Nanobody design against an Acetobacteraceae DUF2147 domain-containing protein

Target, a DUF2147 domain-containing protein: MRWGRLLAGALLCTIPFMGYAAAPAIPQATSEPSELGLWLSAGKDGVFSIEHCGNALCGKLVGMDYDGEMPKDVWGRAECHLWILTDFVAAEDQKWRGHILDPRSGRIYQAYIWLSEPNVLKLRGFVLGMPLLGQTETWTRYTGGSFGPQCKMSPQPH

Starting nanobody, numbered sequentially: EVQLVESGGRLVRTGGSLRLSCAASGFTLAPYAMGWFRQAPGKEREVVAAIDLGEGKIWHADSVKGRFTISRDNAKNTVYLQMNSLKPEDTAVYYCAAIISDDERFSFSEYWGQGTQVTVSS

Backbone model:
Amino acid sequence: MRWGRLLAGALLCTIPFMGYAAAPAIPQATSEPSELGLWLSAGKDGVFSIEHCGNALCGKLVGMDYDGEMPKDVWGRAECHLWILTDFVAAEDQKWRGHILDPRSGRIYQAYIWLSEPNVLKLRGFVLGMPLLGQTETWTRYTGGSFGPQCKMSPQPH
Amino acid sequence: EVQLVESGGRLVRTGGSLRLSCAASGFTLAPYAMGWFRQAPGKEREVVAAIDLGEGKIWHADSVKGRFTISRDNAKNTVYLQMNSLKPEDTAVYYCAAIISDDERFSFSEYWGQGTQVTVSS
């Protein structure tokens, strides 16, 4: 699957999240699953790091499965370490509400994210202020190797 | 080319009923959500009702709950808006919208019909 087909491409390594544990992140939630950490996209060609950004959650692209030059967004910004998930604030039903950037088009969608299971993250992007006018993706926790300087994922056996 | 064709708008008396139809065609992927919007003179366009064409989940705005019902024809990419107990404040241009995506990504294209006028007289 090509990287460019996924809105919510790939995630940061779990360890930097813990290494940056200066985030006031989760002293009392360490024994319970949370949305924080590294998430593998539905197409398995992207990894995202979900981190605290103030009292909200944000997510940046930290791993990508690509050939050739590192992908850039529609404005020419490097997709490596680009913030894709922004300003997710706590909402009803144990969900977070915020925004998702599609770097290919530059569109910003309203979104909910939540855990459907400890290691399964649901993301529902939608338009026109109407959650029914949208689509849901499923991400799983990333357990693979580290990433290169340009977020290059290790070659997959084929 | 994607086309949305609304029909059924007309003049009716207060307390009357109308049914609007919206047929969607010309897309390579079926829409997975459709909705009805309206815009009264001097007001912003507002969502009236929406339906998920996959699971069939339905939503109606509070201002029309119990009076309007969105429904679909499962054999067609057609949705309806049954409007009962019409009031003068329901007077508006009603627009159909469809949400189309080319896969599981958040890359949405929203398409709009040309609108159909509903006028509710006192």

All structures and binding outcomes here are computed, not measured.

1. The binder's CDR3 residue Ser107 grazes target Leu7, Asp102 and Tyr109. Does the nanobody bind worse after S107G than at the start? Prediction: no, it binds about the same, so the starting design remains the running best. Gly107 brushes target Asp102 and Glu137, and the pose shifts, with gains and losses elsewhere that seem to cancel.

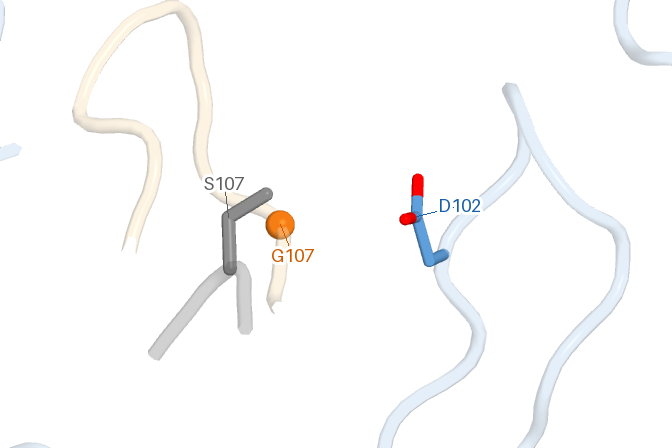
S107G near target Asp102, with the old residue gray, the new orange and the target blue. In every panel, a dashed line is a polar contact in that particular model; the discussion ignores those that don't recur across predictions.

2. Binder Ser109, also in CDR3, lightly touches target Arg107. Does S109W favour binding or disfavour it? Prediction: it strongly disfavours it. No reliable pose emerges, perhaps because tryptophan needs more room than this position offers.

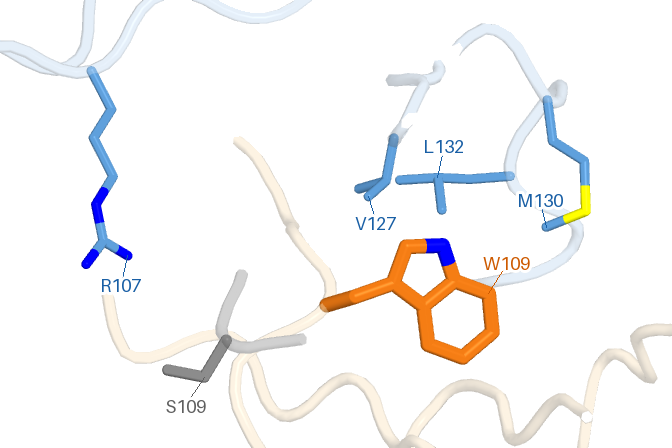
S109W with target Arg107, Val127, Met130 and Leu132.

3. The binder's CDR3 Phe108 hydrogen-bonds through backbone to target Arg107 and Tyr109, and lies against Tyr109, Gly125, Phe126, Val127, Gly134 and Gln135. Does the F108L candidate retain less affinity than the running best? Prediction: no, it holds more and becomes the running best. Leu108 keeps those bonds and the packing against Tyr109, Phe126 and Val127. The pose shifts: binder Asp52 gains a salt bridge to target Arg124, while binder Tyr32 loses its hydrogen bond to target Gln135. The smaller hydrophobic side chain may let the nanobody settle more comfortably.

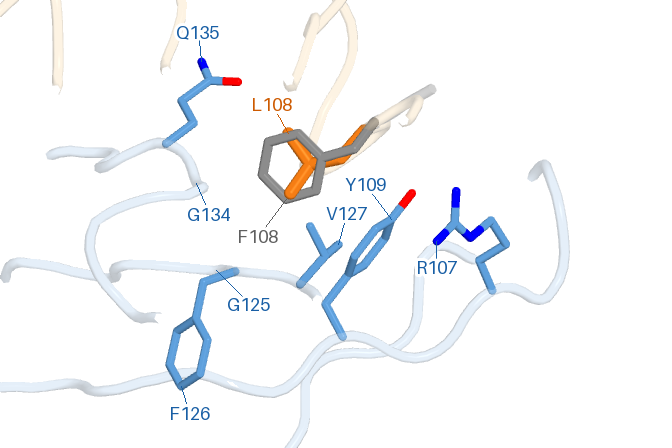
F108L with target Arg107, Tyr109, Phe126 and Val127.

4. Binder Ile99, in CDR3, rests on target Val127 and Leu133. Is the nanobody a worse binder after I99L? Prediction: yes, far worse. The candidate cannot be placed with confidence, suggesting that this hydrophobic contact depends on isoleucine's shape.

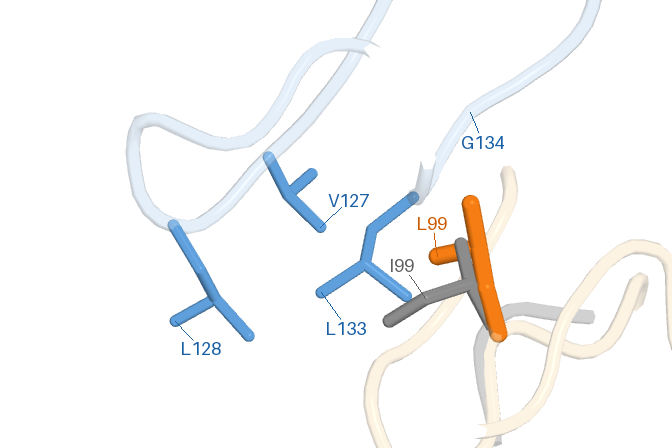
I99L overlaid on the earlier pose, with target Val127 and Leu133.

5. The binder's CDR1 Gly35 just reaches target Leu133. Does G35R favour binding or disfavour it? Prediction: it disfavours it heavily. No convincing complex forms, probably because a long, charged side chain is crowded against a nonpolar target loop.

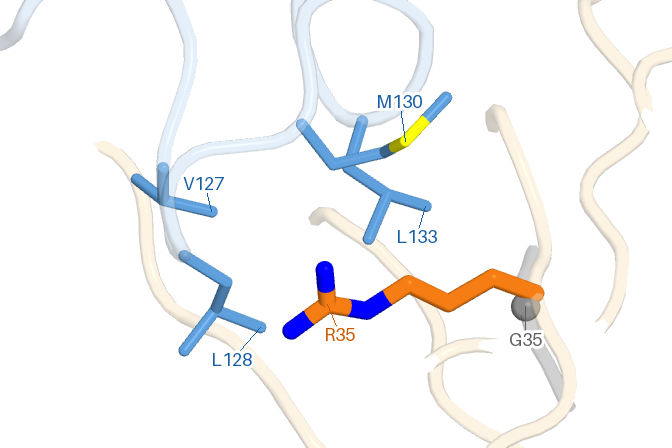
G35R overlaid on the earlier pose, with target Val127, Leu128, Met130 and Leu133.

6. Binder Glu104, in CDR3, skims target Arg104 and Glu137. Does the E104Y candidate retain less affinity than the running best? Prediction: no, it holds more, and the substitution is kept alongside F108L. Tyr104 only grazes target Ser41 and Asp45, which explains little. Removing a negative charge near acidic target residues may be what helps.

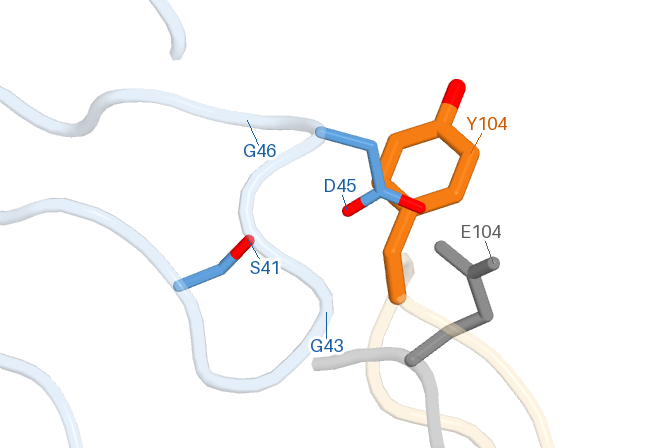
E104Y with target Ser41 and Asp45.

7. In this updated binder, Ile99 still contacts target Val127 and Leu133. Does I99L make it bind worse? Prediction: yes, much worse. Again there is no dependable pose. Leucine matches isoleucine in size but branches farther from the backbone, which may spoil the packing or the shape of CDR3.

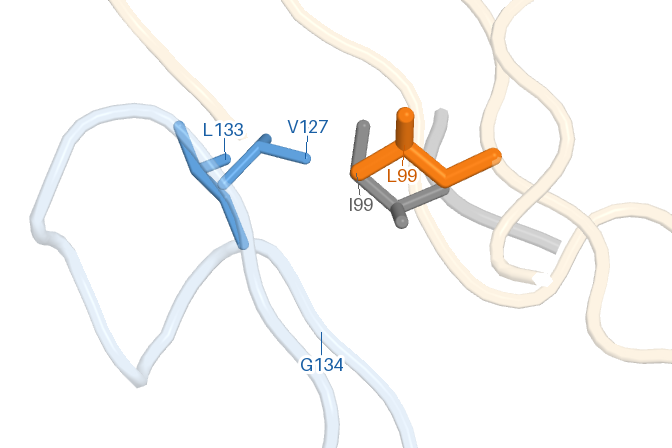
I99L with target Val127, Leu133 and Gly134.

8. Binder Leu108 now has a backbone hydrogen bond to target Tyr109 and sits against Tyr109, Gly125 and Phe126. Does L108R favour binding or disfavour it? Prediction: it sharply disfavours it. The candidate finds no clear placement, likely because burying a charge against this aromatic patch is costly.

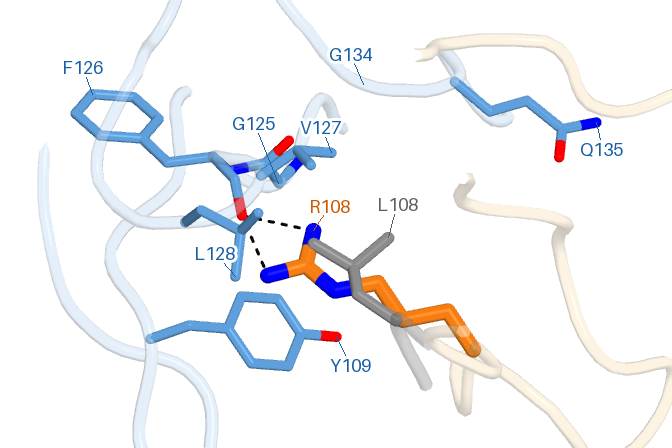
L108R with target Tyr109, Gly125 and Phe126.

9. L108I replaces the same binder leucine, which touches target Tyr109, Gly125 and Phe126. Does this candidate retain less affinity than the running best? Prediction: yes, it retains less. Ile108 keeps the backbone bond but loses contact with target Phe126. Since leucine also outperforms phenylalanine, shape appears to matter along with hydrophobicity.

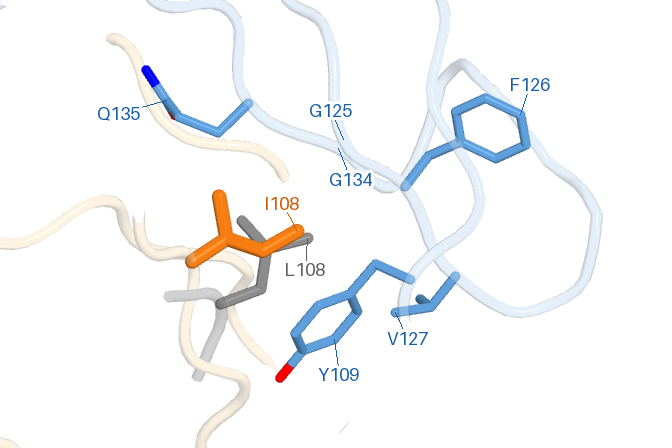
L108I with target Tyr109, Gly125 and Phe126.

10. Binder Tyr104 makes glancing contact with target Ser41 and Asp45. Is the nanobody a worse binder after Y104G? Prediction: no, it binds about the same, and the running best keeps tyrosine. Gly104 brushes target Glu137. Among other rearrangements, binder Arg105 moves its salt bridge from target Glu79 to Asp45. That glycine serves about as well suggests E104Y helps mainly by removing glutamate.

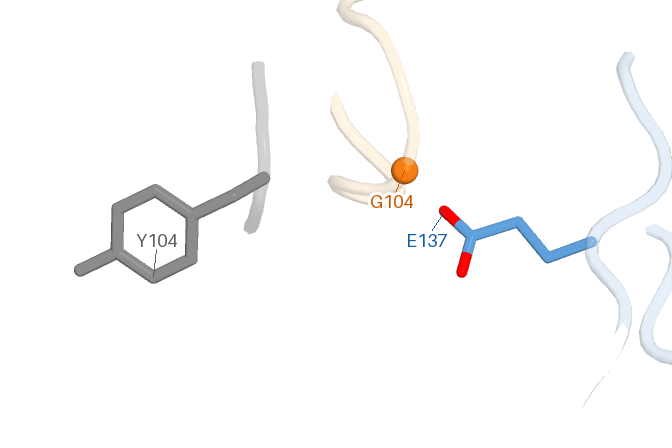
Y104G with target Glu137.

11. The binder's CDR2 Asp52 forms a salt bridge with target Arg124 and leans on Leu132. Does D52L favour binding or disfavour it? Prediction: it greatly disfavours it. No trustworthy pose remains. Leucine cannot pair with arginine's charge, so the salt bridge may be an important anchor.

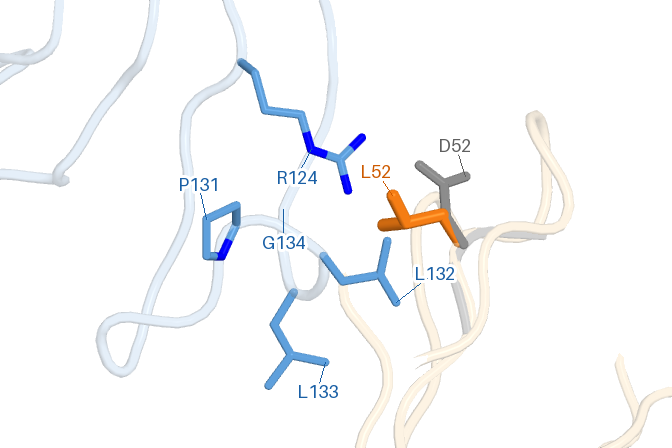
D52L overlaid on the earlier pose, with target Arg124 and Leu132.

12. Binder Asp103, in CDR3, has no lasting contact with the target. Does the D103W candidate retain less affinity than the running best? Prediction: yes, it retains less. Tryptophan finds no steady partner either, although binder Leu108 gains contact with target Val127. The contacts do not explain the loss.

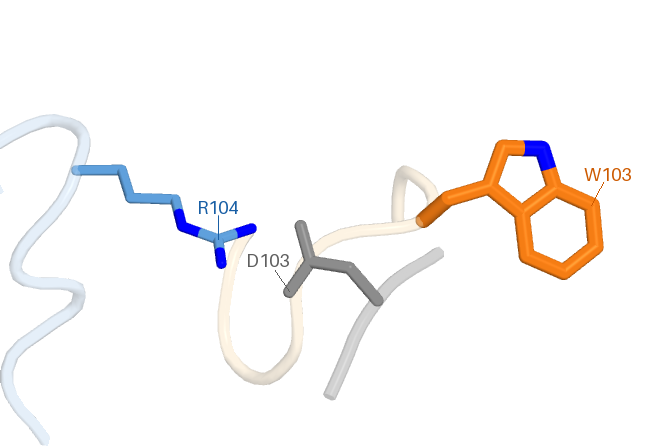
D103W with target Arg104.

13. The binder's CDR3 Glu110 scarcely meets target Val127. Does the nanobody bind worse after E110Q? Prediction: yes, far worse. Gln110 nestles against target Val127 and Leu128, where binder Leu108 and Trp112 also gain packing. However, binder Asp52 parts from target Leu132, and binder Ser101 from target Gln135. These trades do not readily explain so large a drop; the missing charge may matter.

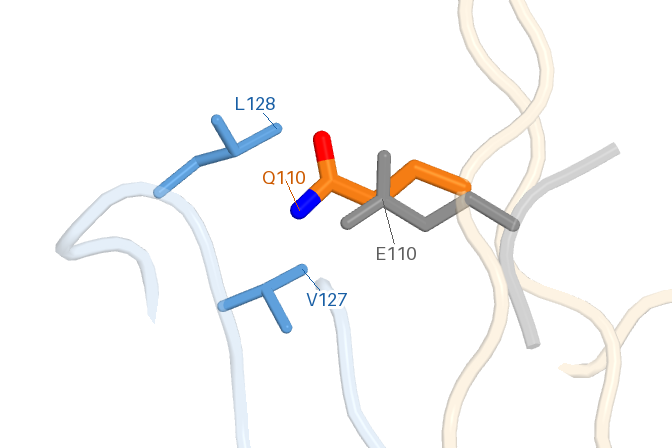
E110Q with target Val127 and Leu128.

14. Binder Ala50, in CDR2, is tucked against target Leu132 and Leu133. Does A50F favour binding or disfavour it? Prediction: it strongly disfavours it. Phe50 additionally reaches target Met130, but binder Asp52 loses target Arg124 and Leu132, and binder Ala33 loses target Leu133. The ring probably wedges its neighbours away from their partners, outweighing the contacts gained.

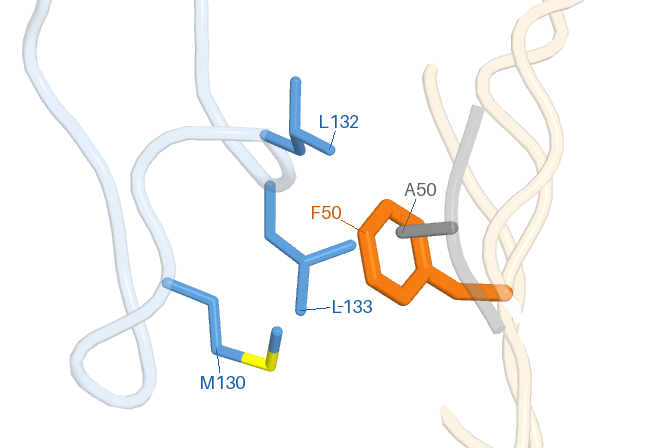
A50F with target Met130, Leu132 and Leu133.

15. The binder's CDR1 Pro31 brushes target Gln135. Does the P31D candidate retain less affinity than the running best? Prediction: yes, it retains less. Asp31 gains a backbone hydrogen bond to Gln135, but binder Ala33 and Lys57 lose their packing against target Leu133 and Leu132, respectively. Proline's rigidity may help position CDR1.

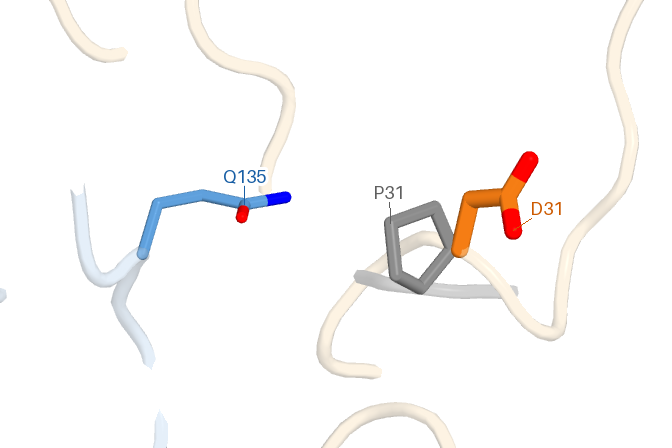
P31D with target Gln135.

16. Binder Tyr32, next along CDR1, lies against target Gln135. Is the nanobody a worse binder after Y32H? Prediction: yes, it binds worse. His32 holds no consistent contact, perhaps because its smaller, more polar ring packs less well.

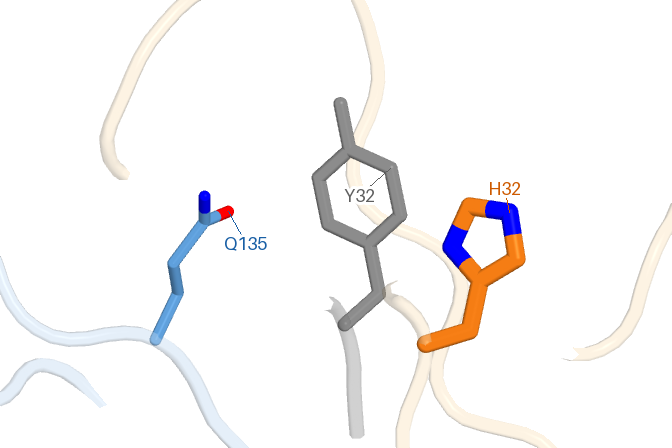
Y32H with target Gln135.

17. The binder's CDR3 Arg105 forms a salt bridge with target Glu79. Does R105Y favour binding or disfavour it? Prediction: it favours it, and the candidate becomes the running best. Tyr105 settles against target Asp45, Gly46, Phe48, Leu61 and Pro103, and binder Tyr104 now meets that proline too. Covering this partly hydrophobic patch with a ring seems to be worth more than the salt bridge it replaces.

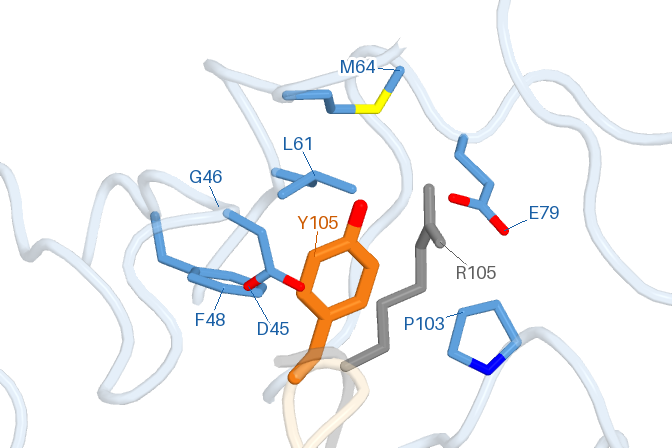
R105Y with target Asp45, Gly46, Phe48, Leu61, Glu79 and Pro103.

The best design overall carries F108L, E104Y and R105Y and is predicted to bind far better than the start: EVQLVESGGRLVRTGGSLRLSCAASGFTLAPYAMGWFRQAPGKEREVVAAIDLGEGKIWHADSVKGRFTISRDNAKNTVYLQMNSLKPEDTAVYYCAAIISDDYYFSLSEYWGQGTQVTVSS

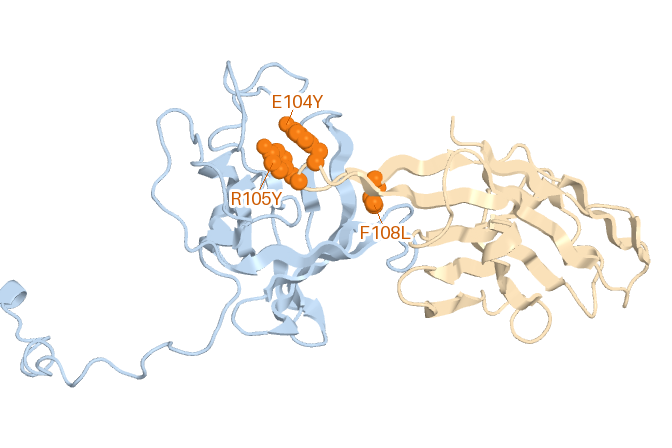
The final complex, with the target pale blue, the binder pale orange and the substituted side chains as orange spheres.

The predictions favour a CDR3 that fits the target's hydrophobic surfaces closely. Binder Tyr105 covers target Phe48 and Leu61, and binder Phe106, never varied, rests on target Ile100 and Tyr109. Leucine is the best residue tried at binder position 108, where backbone hydrogen bonds reach target Arg107 and Tyr109. At binder position 104, either tyrosine or glycine appears preferable to glutamate.

Along the target's Val127 to Leu133 stretch, the predictions favour binder Ile99 and small residues at 35 and 50, with framework Phe37 and Val47 adding nonpolar contact. They also favour keeping the binder's Pro31, Tyr32, Glu110 and Asp52, the last joining binder Glu55 in pairing with target Arg124. They weigh against arginine at binder positions 35 and 108, bulky rings at 50, 103 and 109, and substitutions that gain a local contact while loosening the hold on target Leu132 and Leu133.